Scientist: The starting design is an antibody Fv against a thioredoxin family protein from Gracilibacillus, with each chain numbered sequentially.

Target: MEDQRIDVYISDNNTECERLVDFLQEADISFTLKNTTENKQHLTDLQKNNIYLTPAIIIDDHYQVIGFQPDKIRRFLRK

Starting design: VH: QVQLKQSGPGLVQPGGSLSITCTVSGFSLTKYVVHWVRQSPGKGLEWLGVIWTDGSTNYNTPFTSRLSINKDNSKSQVFFKMNSLQSNDTAIYYCARALKYFGRAFNYWGQGTLVTVSA VL: DIQMTQSPVILSVSPGERVSFSCRASQSVSLGVHWYQQRTNGSPRLLIKYAEDRASGIPSRFSGSGSGTDFTLSINSVESEDIADYYCQQSWNYPFTFGAGTKLELK

How does it sit?

Colleague: Mostly along the target helix spanning T15 to E26. Heavy-chain CDR-H3 lies against E18, V21, D22 and Q25, while the light chain reaches from N13 to E26. All structures and binding changes here are computed predictions, not observations.

Scientist: Light-chain Y50, in CDR-L2, hydrogen-bonds to target E18 and rests against E18, R19 and D22. If we make Y50→H, do we lose predicted affinity?

Colleague: Yes, it falls. The variant has no reliable pose, so I can only infer that the smaller ring covers this patch less well.

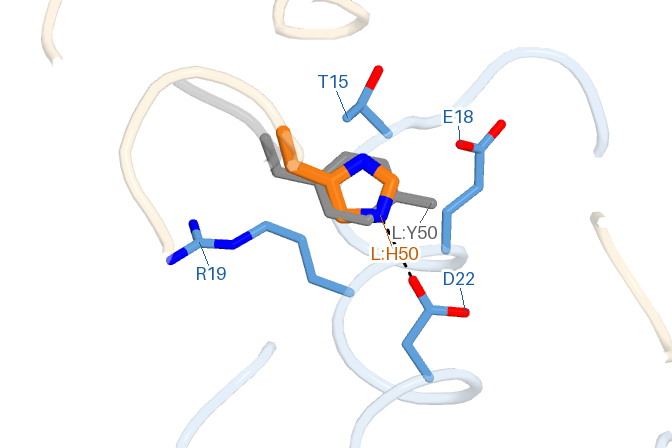
Light-chain Y50→H beside target T15, E18, R19 and D22, with the old side chain gray, the new orange and target residues blue. Each close-up shows one of several predicted models, with close polar atoms joined by dashes; the text follows the consensus of the predictions, so the two can differ.

Scientist: Nearby, light-chain E52 forms a salt bridge with target R19. Is E52→D expected to keep, gain or lose binding?

Colleague: It is likely to lose a great deal, and its pose is uncertain. Aspartate keeps the charge but is one carbon shorter, so reach may matter.

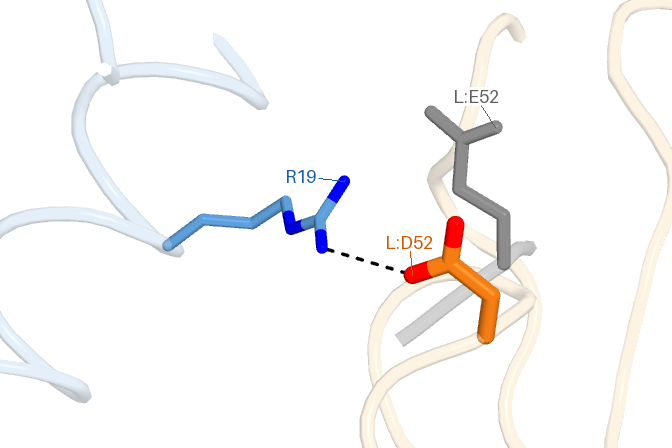
Light-chain E52→D beside target R19.

Scientist: Heavy-chain A105, in CDR-H3, makes no lasting target contact. With A105→Y alone, would predicted binding stay the same?

Colleague: No, it would rise sharply, and this becomes the parent, the design that further swaps build on. Y105 hydrogen-bonds to target E26, and light-chain Y50 gains a bond to D22, although the salt bridges from heavy-chain K31 to D28 and light-chain K49 to D22 go. Tyrosine probably spans a gap that alanine cannot.

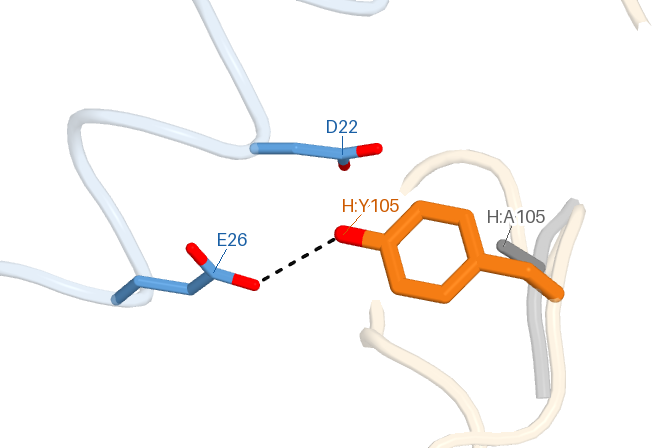
Heavy-chain A105→Y beside target D22 and E26.

Scientist: Heavy-chain F102, in the same loop, presses against target E18 and V21. Is it true that F102→H is predicted to bind more poorly than the parent?

Colleague: Yes, much more poorly. Histidine touches the same residues, though light-chain S30 loses its hydrogen bond to target T15. A smaller, more polar ring presumably suits the greasy V21 surface less.

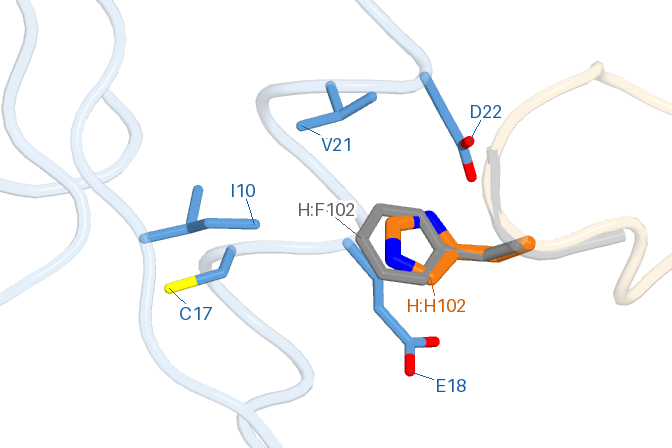
Heavy-chain F102→H beside target I10, C17, E18, V21 and D22.

Scientist: Light-chain Y50 now lies against target T15, E18 and R19 and hydrogen-bonds to E18 and D22. Does Y50→V cost predicted affinity?

Colleague: It does. Valine makes only a backbone hydrogen bond with R19, and heavy-chain Y105 shifts from E26 to D22. The short side chain apparently replaces neither ring nor hydroxyl.

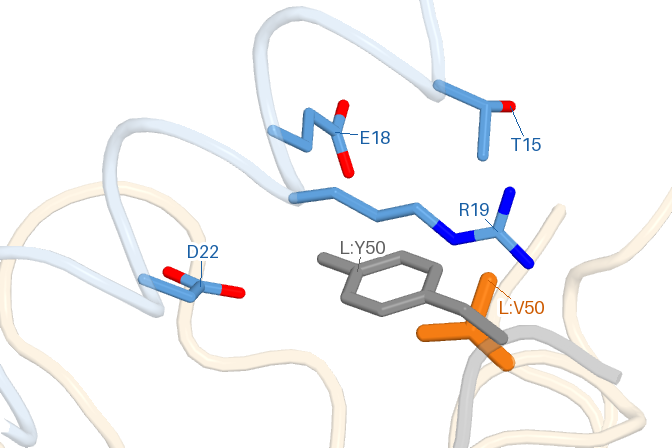
Light-chain Y50→V beside target T15, E18, R19 and D22.

Scientist: Light-chain D53, in CDR-L2, also forms a salt bridge with target R19. What is expected of D53→S?

Colleague: It is likely to keep about the same binding, so the parent stays. Serine only grazes R19, and several contacts around D22 and Q25 rearrange. Light-chain E52 may be partner enough for that arginine.

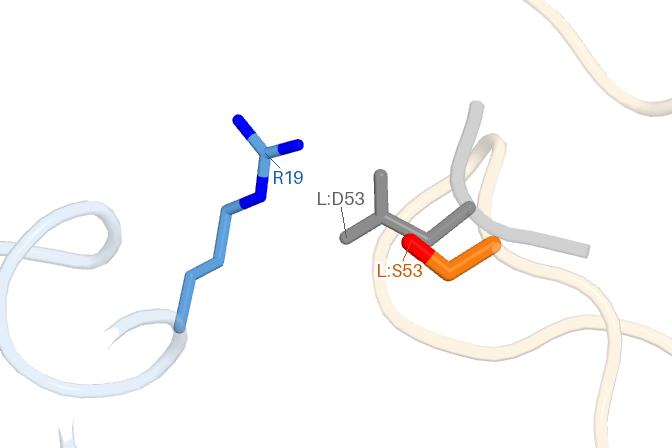
Light-chain D53→S beside target R19.

Scientist: Heavy-chain K31, in CDR-H1, has a backbone hydrogen bond with target Q25. If K31→R were the only difference, would predicted binding be unchanged?

Colleague: Essentially, yes, and we keep lysine. Arginine retains that bond and adds a salt bridge to target D28, but a pair at the interface edge may gain little over contact with water.

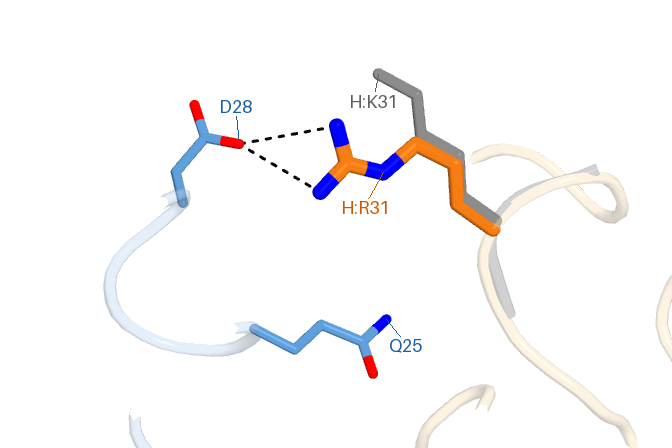
Heavy-chain K31→R beside target Q25 and D28.

Scientist: Back to heavy-chain F102, against target E18 and V21. Is F102→Y predicted to bind worse than the parent?

Colleague: No, comparably, and phenylalanine stays. Tyrosine covers the same residues. Taken with histidine, this suggests that the six-membered ring matters and a hydroxyl is merely tolerated.

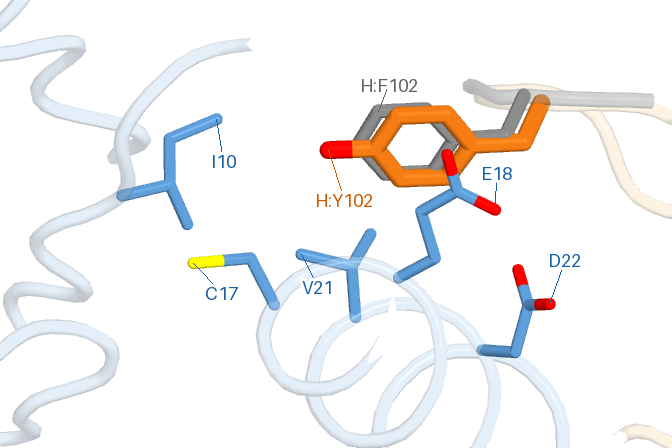
Heavy-chain F102→Y beside target I10, C17, E18, V21 and D22.

Scientist: Heavy-chain L99, in CDR-H3, leans on target D22, Q25 and E26. If we make L99→Y, does predicted affinity drop?

Colleague: No, it rises, giving a new parent. Y99 lies against Q25 and E26, heavy-chain Y101 picks up contacts with Q25, and F102 reaches target I10. Hydrogen bonds from heavy-chain K31 and Y105 and from light-chain Y50 to D22 drop out, but the larger ring may seat the loop better overall.

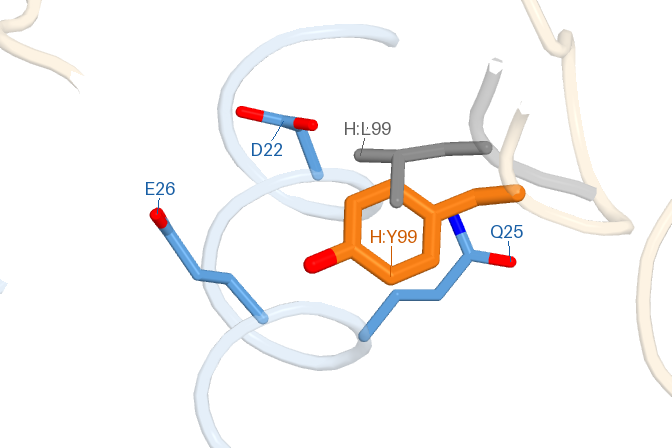
Heavy-chain L99→Y beside target D22, Q25 and E26.

Scientist: Heavy-chain Y101 touches target V21, Q25, F31 and L33, with a backbone hydrogen bond to Q25. Should we expect Y101→F to keep, gain or lose binding?

Colleague: It is likely to keep it, leaving the parent unchanged. Phenylalanine holds all those contacts except V21, so the hydroxyl seems dispensable.

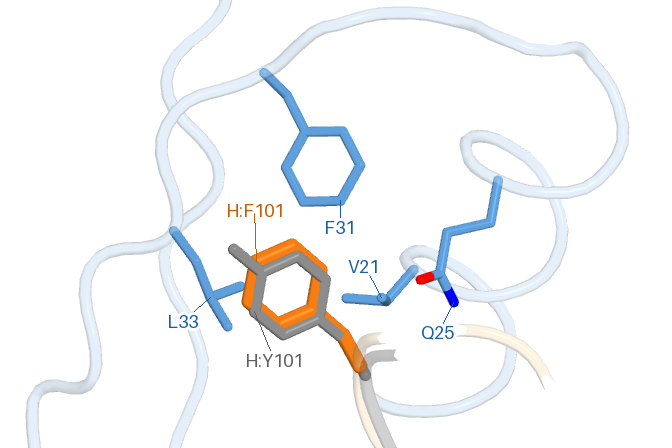
Heavy-chain Y101→F beside target V21, Q25, F31 and L33.

Scientist: Light-chain Y50 still hydrogen-bonds to target E18 and covers E18, R19 and D22. With Y50→Q alone, would predicted binding hold steady?

Colleague: No, it would fall steeply. Glutamine hydrogen-bonds to both E18 and D22 but loses the packing, and heavy-chain F102 and R104 lose some too. Hydrogen bonds alone apparently cannot replace tyrosine's broad face.

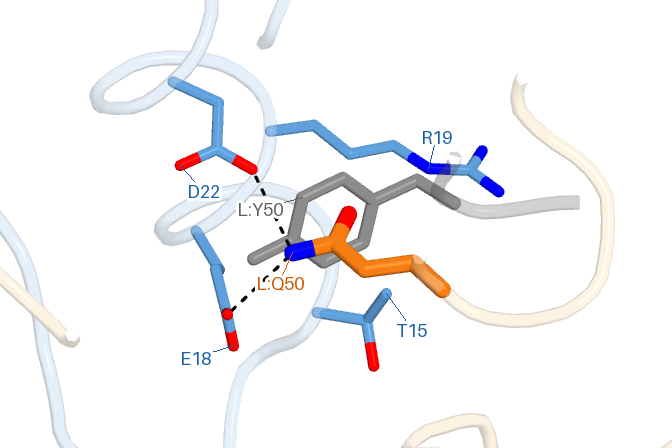
Light-chain Y50→Q beside target T15, E18, R19 and D22.

Scientist: This step pairs heavy-chain Y101→V with light-chain S30→Q. Y101 touches target V21, Q25, F31 and L33, while S30, in CDR-L1, touches and hydrogen-bonds to T15. Is the pair predicted to bind more poorly?

Colleague: No, more strongly, and both swaps enter the parent. V101 keeps V21 and Q25, including the backbone bond, but gives up target F31 and L33. Q30 keeps serine's contacts and adds hydrogen bonds to the backbone of N13 and T15. That extra reach may help, but neither swap can take the credit alone.

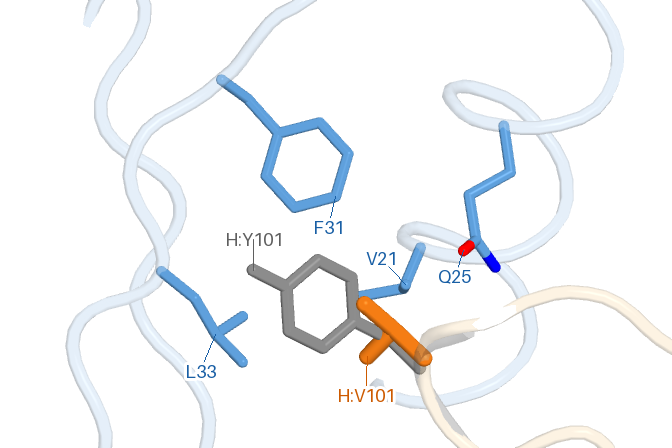
Heavy-chain Y101→V beside target V21, Q25, F31 and L33.

Scientist: Light-chain L31, in CDR-L1, has a backbone hydrogen bond with target T15 and rests on E16. Do we lose predicted affinity with L31→K?

Colleague: No, it is about level, and leucine stays. Lysine keeps the backbone bond but lies against R19, close to a like charge. That bond needs no particular side chain, which may explain the tolerance.

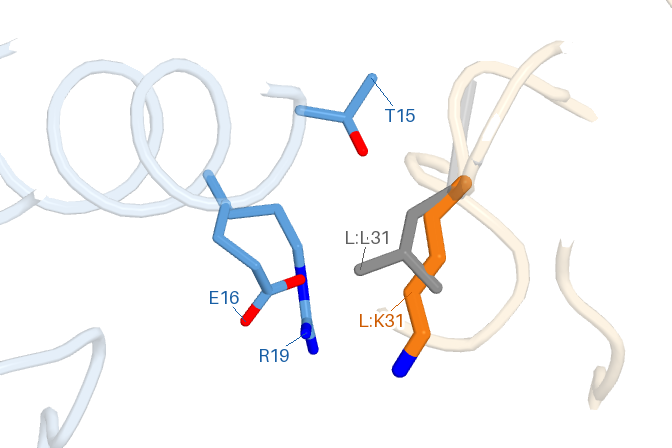
Light-chain L31→K beside target T15, E16 and R19.

Scientist: Light-chain Q30 touches target T15 and hydrogen-bonds to it and to the N13 backbone. What is the expectation for Q30→T?

Colleague: It is likely to lose binding heavily. Threonine retains only a backbone bond with T15, and light-chain L31 loses its own bond to T15 and its E16 contact. A short, branched side chain may both fall short of N13 and disturb the loop.

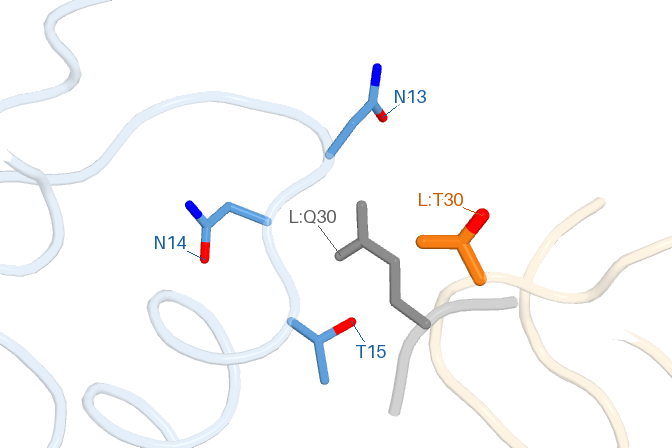
Light-chain Q30→T beside target N13, N14 and T15.

Scientist: Light-chain G32, in CDR-L1, only brushes target T15, while Y50 bonds to E18 and covers E18, R19 and D22. With G32→M and Y50→V together, would predicted binding stay the same?

Colleague: No, it would drop sharply, with no dependable pose to explain why. Y50→V was already unfavorable in an earlier parent. Methionine might add crowding, but its effect is not isolated.

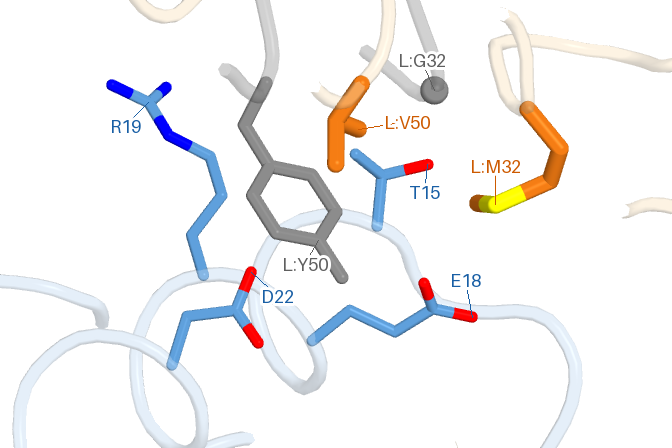
Light-chain G32→M and Y50→V beside target T15, E18, R19 and D22.

Scientist: Which design comes out best?

Colleague: The one with heavy-chain L99→Y, Y101→V and A105→Y plus light-chain S30→Q. It is predicted to bind far better than the start, with a confidently modelled interface in which Y105 now touches and hydrogen-bonds to target D22.

Final design: VH: QVQLKQSGPGLVQPGGSLSITCTVSGFSLTKYVVHWVRQSPGKGLEWLGVIWTDGSTNYNTPFTSRLSINKDNSKSQVFFKMNSLQSNDTAIYYCARAYKVFGRYFNYWGQGTLVTVSA VL: DIQMTQSPVILSVSPGERVSFSCRASQSVQLGVHWYQQRTNGSPRLLIKYAEDRASGIPSRFSGSGSGTDFTLSINSVESEDIADYYCQQSWNYPFTFGAGTKLELK

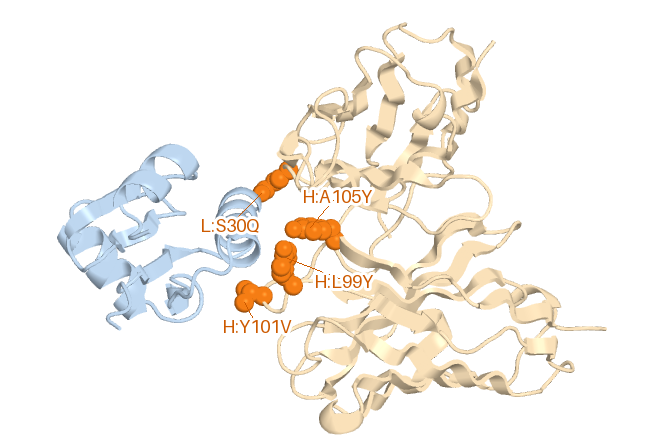
The whole final complex, with the target pale blue, the binder pale orange and side chains that differ from the start as orange spheres.

Scientist: So what does this target want from a binder?

Colleague: The predictions favor large aromatic side chains along its charged helix: tyrosine at light-chain 50 over E18, R19 and D22, tyrosines at heavy-chain 99 and 105 along D22, Q25 and E26, and phenylalanine or tyrosine at heavy-chain 102 against E18 and V21. They also favor glutamate at light-chain 52 for R19 and glutamine at light-chain 30 for N13 and T15. Heavy-chain R104 and light-chain K49 pair with the helix's acids and light-chain W92 covers N13 and T15, though none of these is varied.

Heavy-chain 31 and 101 and light-chain 31 and 53 look more forgiving. The swaps to avoid shrink a key ring, as at light-chain 50 and heavy-chain 102, or shorten a polar side chain that has to reach, as with aspartate at light-chain 52 or threonine at light-chain 30.